Biochemist: The site is a mostly helical surface crowded with lysines and arginines, with acidic and hydrophobic side chains scattered among them. How does a nanobody match such mixed chemistry? The target is a DnaJ family molecular chaperone from the Rhizobium/Agrobacterium group.

Target sequence: MDLQRRKLKVLEAKAFETLDLSPDATPEEIRSRYKQRLKMHHPDANHGERNSEDELRASIDAHKILKLNGFC

Starting nanobody: QVQLVESGGGLVQPRGSLRLSCAASGFTVIDYITSWYRQAPGKEREMVSTIWPLDDDANYSDSVKGRFTISRDNAKNTVYLHMNSLKPEDTAVYYCNADGADGNPWGQGTQVTVSS

Here is the predicted structure of the unmutated complex.
Amino acid sequence: MDLQRRKLKVLEAKAFETLDLSPDATPEEIRSRYKQRLKMHHPDANHGERNSEDELRASIDAHKILKLNGFC
Amino acid sequence: QVQLVESGGGLVQPRGSLRLSCAASGFTVIDYITSWYRQAPGKEREMVSTIWPLDDDANYSDSVKGRFTISRDNAKNTVYLHMNSLKPEDTAVYYCNADGADGNPWGQGTQVTVSS
């Protein structure tokens, strides 16, 4: 499916922005960036740093939006 | 309803092995961070191991590195903790947690007792 040509909804655009990805990103790029952001912001990966919790939740929410809408 | 159920705990001899299971329902474990924690009597809960979404990459606490292995079976929607070379200090209630799933669910825990 050629998802790159359809107009993005507001939530989809925000999800790509959250993951620091172009809307042209492939499903594999989206999955890889999601994993990278989770590892970067998870407290266990950051030795218990709590100021990453908002970034962790944002990353999870962005991935859910993109997955539900067929981008990955 | 999002739910986690731990099982596989029991009484084991030192240097023995156990496999703990964390069965999930209401969400798919491959998409979320799953961790095992443990809490011994009189101690704070501590992280044991974490498995990351989408691949088999994992982290371990220093106290269990080389002895414990976390894994995931996506067909059974279950995360495992394979515990080898068990020591009395591994005695604890073991909990699994799925970070990022609705409500960040915890299981009720499973008791592991290593005889001394």

Structural biologist: Every structure and outcome here is computed, not measured. Numbering runs sequentially along each chain, without an antibody scheme. At the outset, the nanobody cannot be placed reliably on the target.

Biochemist: Does D102->G, in the binder's CDR3 loop, leave binding unchanged?

Structural biologist: No, predicted binding goes up, and this becomes the baseline, the design to beat. G102 makes no lasting target contact, so contacts don't explain the gain. Losing a charge or freeing the backbone may help.

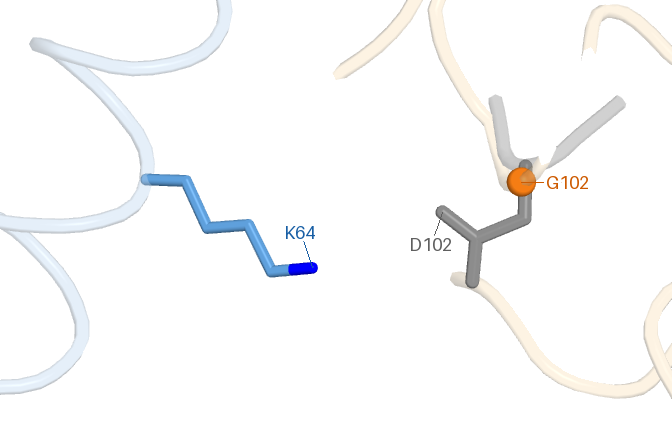
D102->G with target K64, showing the old side chain in gray, the new in orange and target residues in blue. Only one of the repeated predictions is pictured each time, with dashes for its possible hydrogen bonds; a bond that most other predictions lack is treated as absent in the text.

Biochemist: Imagine the baseline with only D57->Q, in CDR2. How would affinity compare?

Structural biologist: Predicted affinity is lower. Binder D57 forms a salt bridge with target K39, and with glutamine no reliable binding mode emerges. A neutral amide probably cannot replace that charge pair.

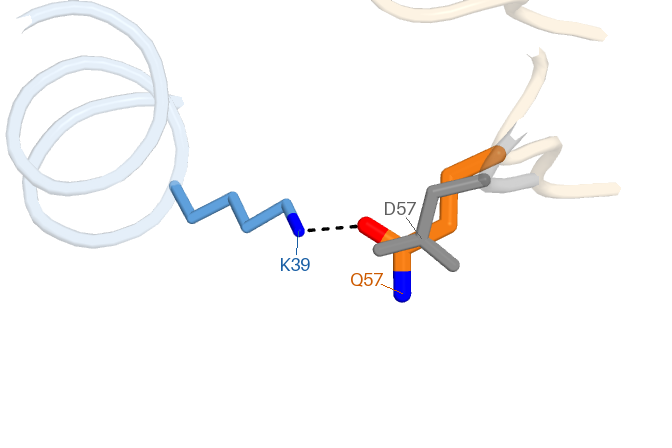
D57->Q with target K39.

Biochemist: Is D57->H better, worse or a tie?

Structural biologist: Worse, as modelled, and again the placement is uncertain. Histidine also lacks a negative charge for target K39, which suggests the carboxylate matters. The aspartate stays.

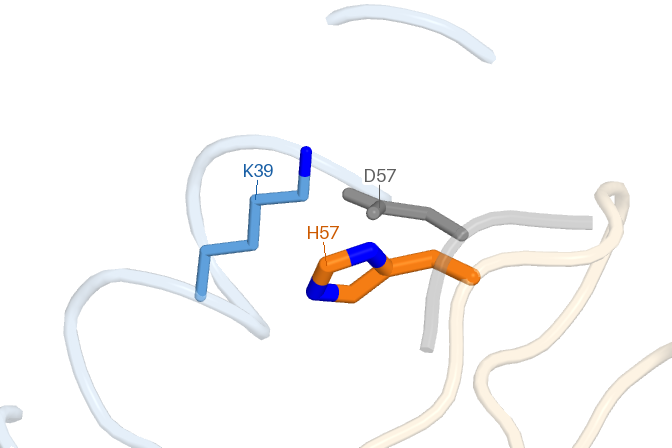
D57->H with target K39.

Biochemist: Does L54->E, also in CDR2, leave binding as it is?

Structural biologist: No, computed binding goes down. Binder L54 rests against target R31 and K35, while the glutamate variant finds no clear fit. Those positive residues have long hydrocarbon stems, which may be what this position touches.

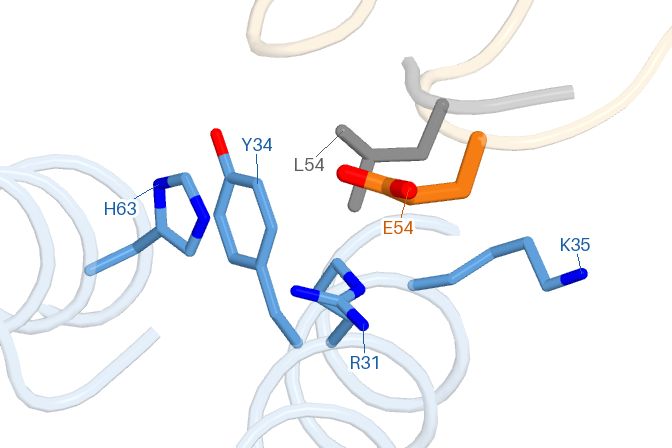
L54->E with target R31, Y34, K35 and H63.

Biochemist: Suppose the only swap is G100->S, in CDR3. What happens to affinity?

Structural biologist: It is predicted to fall. Binder G100 just grazes target R57 and I60, and with serine the complex becomes uncertain. A small polar group may cost flexibility while adding little packing.

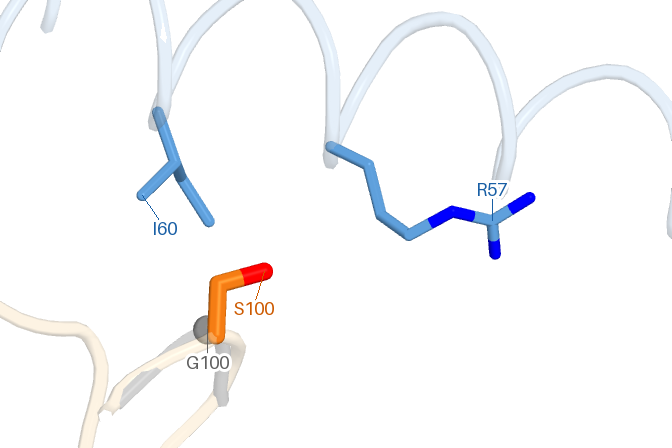
G100->S with target R57 and I60.

Biochemist: How would you tag Y32->S, in CDR1?

Structural biologist: Worse, by prediction. Binder Y32 leans on target I60, and the serine version has no dependable placement. Losing that contact may be costly for this particular baseline.

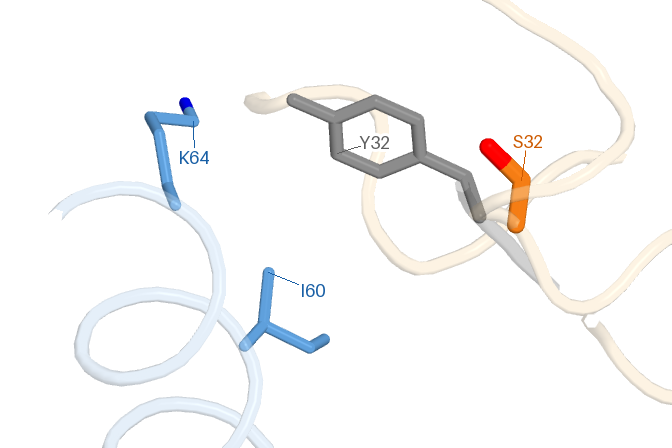
Y32->S with target I60 and K64.

Biochemist: Is binding unchanged by G100->Y?

Structural biologist: No, modelled binding rises, and Y100 joins the baseline. Where glycine only brushed the surface, tyrosine lies against target L56, R57 and I60. Its ring plausibly covers a hydrophobic patch that serine is too small to reach.

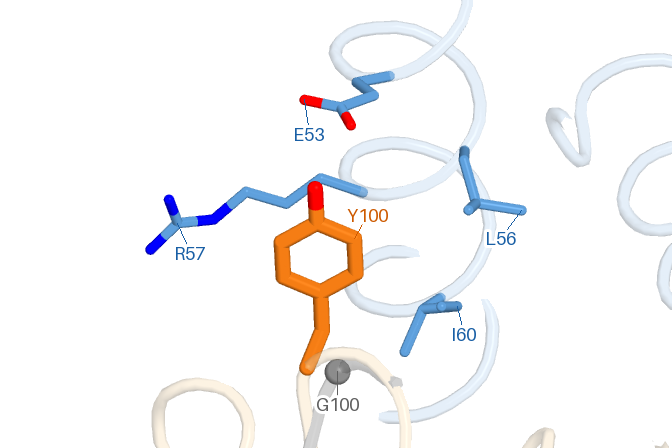
G100->Y with target E53, L56, R57 and I60.

Biochemist: Picture that baseline with I33->Q, in CDR1. How does it compare?

Structural biologist: Expected affinity is far lower. Binder I33 nestles against target L38 and H42, and glutamine leaves no convincing complex. Burying a polar amide there probably costs hydration without enough in return.

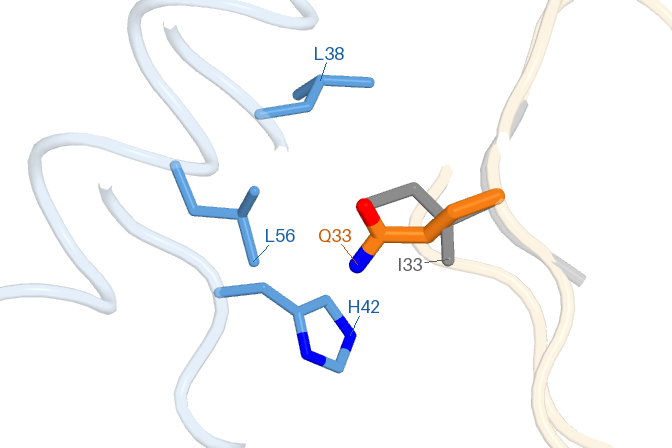
I33->Q with target L38, H42 and L56.

Biochemist: Better, worse or tie for L54->F?

Structural biologist: Better in the predictions, so it is kept. Leucine touched target R31 and K35, whereas phenylalanine meets R31, Y34 and H63, flat groups that may suit an aromatic ring. Binder D57 also gains a salt bridge with target K35.

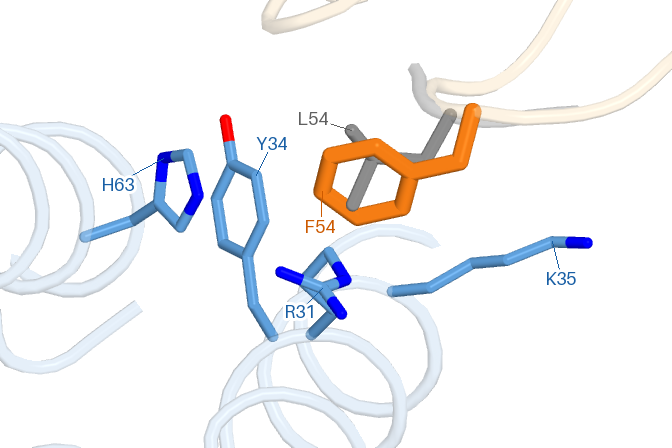
L54->F with target R31, Y34, K35 and H63.

Biochemist: Does F54->A leave binding where it is?

Structural biologist: No, predicted binding drops sharply, and the binder has no clear placement. A methyl group presumably cannot span target R31, Y34 and H63 as the ring does.

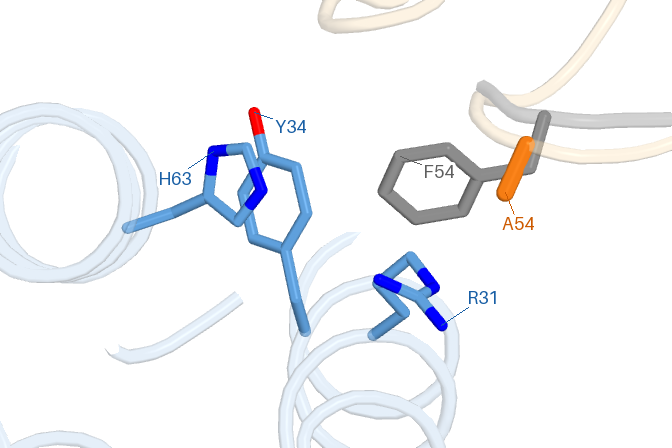
F54->A with target R31, Y34 and H63.

Biochemist: Imagine a round with just D99->R, in CDR3. Where does affinity go?

Structural biologist: Higher, as computed, and R99 is carried forward. Aspartate hydrogen-bonded to target H42, while the longer arginine lies along target P43 and L56 and forms a salt bridge with E53. Elsewhere, binder Y37 gains packing against target D44, and binder A101 a backbone hydrogen bond to target R57, although binder D31 loses contact with target H63. Both reach and charge may contribute.

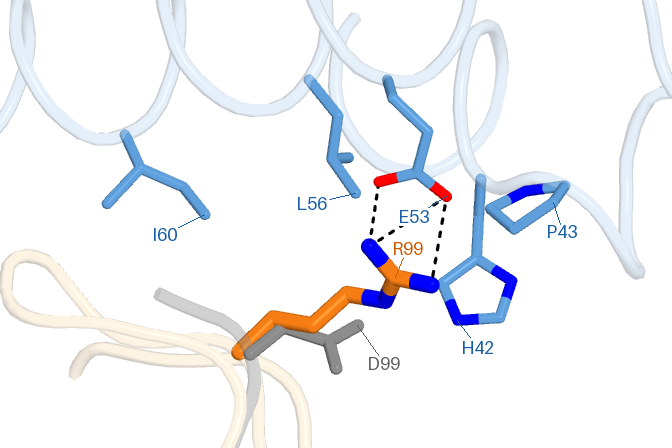
D99->R with target H42, P43, E53, L56 and I60.

Biochemist: Which tag does D55->Y, in CDR2, get?

Structural biologist: Far worse, by prediction. Binder D55 pairs with target K35, and the tyrosine variant cannot be positioned with confidence. The lost salt bridge, the added bulk or both could be responsible.

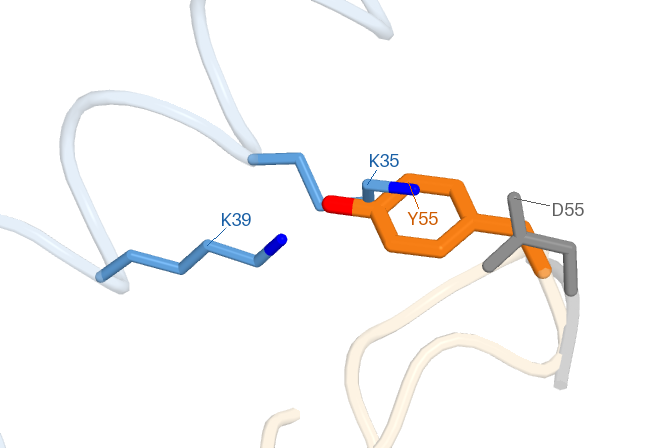
D55->Y laid onto the earlier design's pose, with target K35 and K39.

Biochemist: Does I33->V leave binding unchanged?

Structural biologist: Yes, modelled binding is about the same, so I33 stays. Valine still touches target L38 and H42, and binder D31 regains target H63. Set beside glutamine, this suggests that hydrophobic character matters more than one extra carbon.

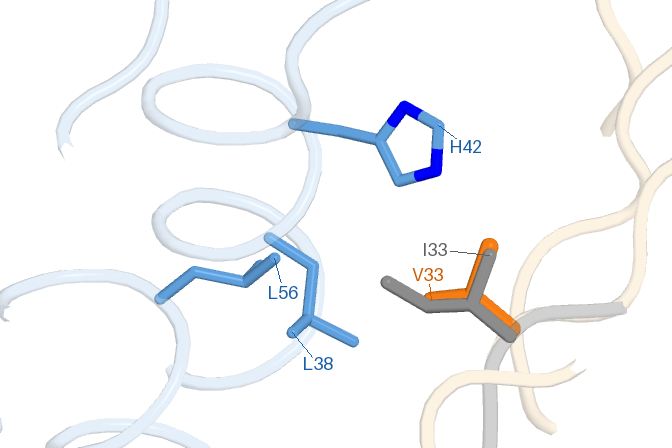
I33->V with target L38, H42 and L56.

Biochemist: Take a version differing only by Y100->R. How does its affinity compare?

Structural biologist: It is predicted to be far lower. In the current baseline, binder Y100 makes a backbone hydrogen bond to target R57. Arginine bonds backbone to backbone with that residue, touches target I60 and pairs with target D61, but the binder shifts.

Binder D31 trades its hydrogen bond to target Y34 and salt bridge with K67 for a bridge with K64. Binder Y32 leaves target I60, while binder P53 picks up target Y34 and I60. The new contacts apparently don't repay the rearrangement.

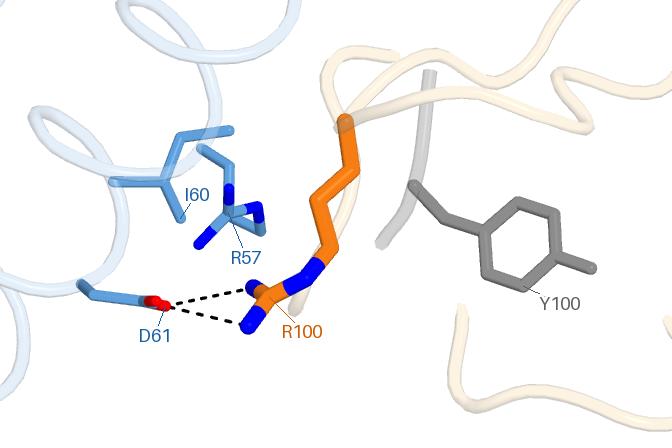
Y100->R with target R57, I60 and D61, the old binder laid onto the new pose.

Biochemist: Is F54->E better, worse or level?

Structural biologist: Worse, as computed. Glutamate keeps contact with target R31 but loses Y34 and H63, again suggesting that broad packing serves this position better than a complementary charge.

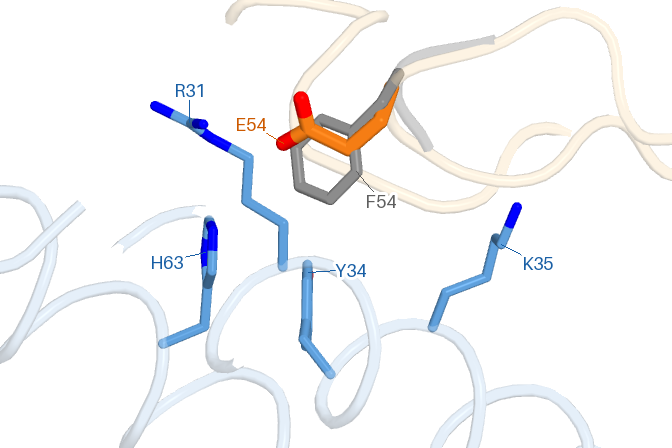
F54->E with target R31, Y34, K35 and H63.

Biochemist: Does binding stay the same with Y32->N?

Structural biologist: Yes, roughly, in the predictions, and Y32 is retained. Asparagine only skims target Y34 and I60, where tyrosine sat against I60. Binder Y100 and A101 lose their backbone hydrogen bonds to target R57, while binder D31 gains target H63. The contacts don't readily explain the tie.

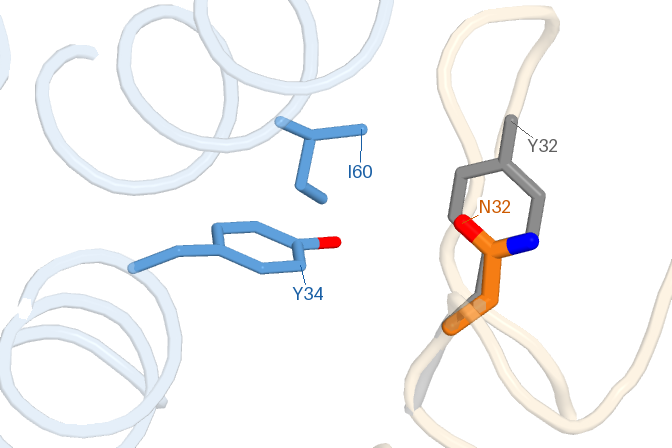
Y32->N with target Y34 and I60.

Biochemist: Imagine G103->W alone, in CDR3. What of its affinity?

Structural biologist: Expected affinity is below the baseline's. Glycine's backbone hydrogen-bonds to target R57, whereas tryptophan finds no stable contact. Binder Y100 and A101 lose their bonds to that arginine too, though Y100 gains one to target K64 and binder D31 meets target H63. The bulky ring may distort the loop.

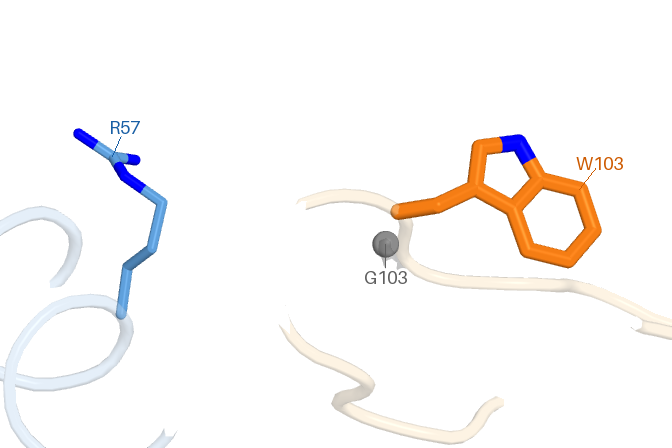
G103->W with target R57.

Biochemist: And the tag for A101->W, in the same loop?

Structural biologist: A predicted tie, so A101 stays. Either residue makes a backbone hydrogen bond to target R57 and rests on target K64, and the variant adds contact between binder D31 and target H63. There seems to be room for the ring, but little for it to do.

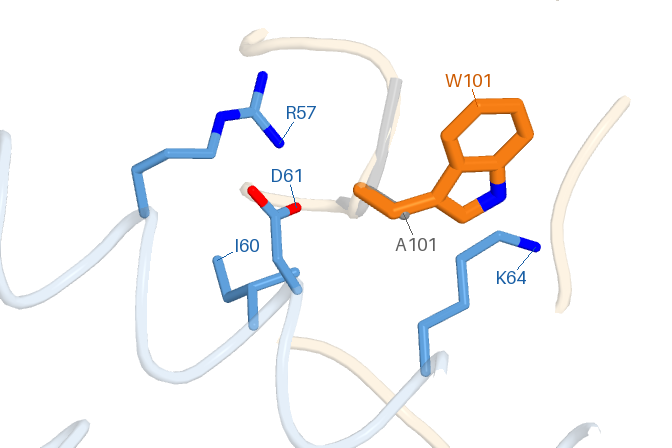
A101->W with target R57, I60, D61 and K64.

Biochemist: Does Y32->G leave binding unchanged?

Structural biologist: Yes, computed binding is comparable, and the baseline stands. Glycine gives up target I60 and only grazes Y34, while binder D31 gains target H63. So the ring looks dispensable here. Serine's earlier setback may reflect a baseline with fewer supporting contacts, though serine is untested in this one.

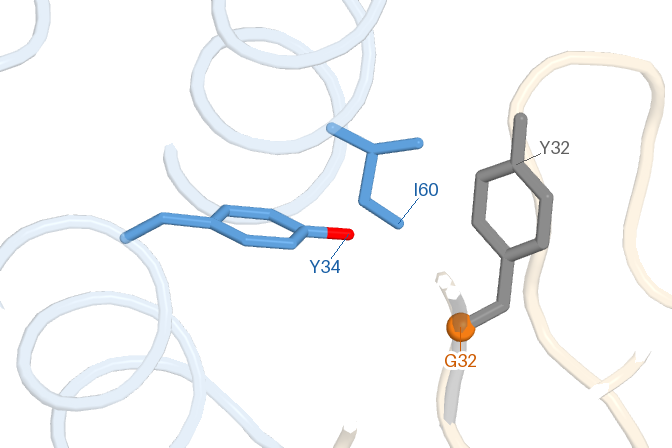
Y32->G with target Y34 and I60.

Biochemist: Which design comes out best overall?

Structural biologist: The one carrying L54->F + D99->R + G100->Y + D102->G. It is predicted to bind far better than the start, with a confidently modelled interface.

Its sequence: QVQLVESGGGLVQPRGSLRLSCAASGFTVIDYITSWYRQAPGKEREMVSTIWPFDDDANYSDSVKGRFTISRDNAKNTVYLHMNSLKPEDTAVYYCNARYAGGNPWGQGTQVTVSS

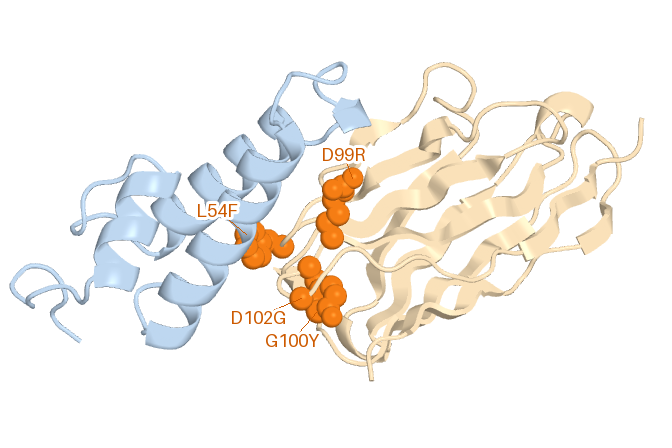
The whole final complex, with the target pale blue, the binder pale orange and side chains that differ from the start as orange spheres.

Biochemist: So what does this target want from a binder?

Structural biologist: The predictions favor hydrophobic packing flanked by well-placed charges. Binder position 33 suits isoleucine or valine against target L38 and H42, and position 54 an aromatic ring against target R31, Y34 and H63. Binder aspartates 55 and 57 serve target K35 and K39, while arginine at 99 reaches target E53. In CDR3, tyrosine is favored at 100 and glycine at 102 and 103, with the loop's backbone holding target R57.

Binder W52 and P53 also pack around target L38, binder D31 pairs with target K67, and framework Y37 and M47 meet target D44, but no swap tests them. Binder positions 32 and 101 look tolerant in the final design.

The predictions argue against a polar amide at 33, a tiny or acidic residue at 54, losing the acids at 55 or 57, serine or arginine at 100, and bulk at 103.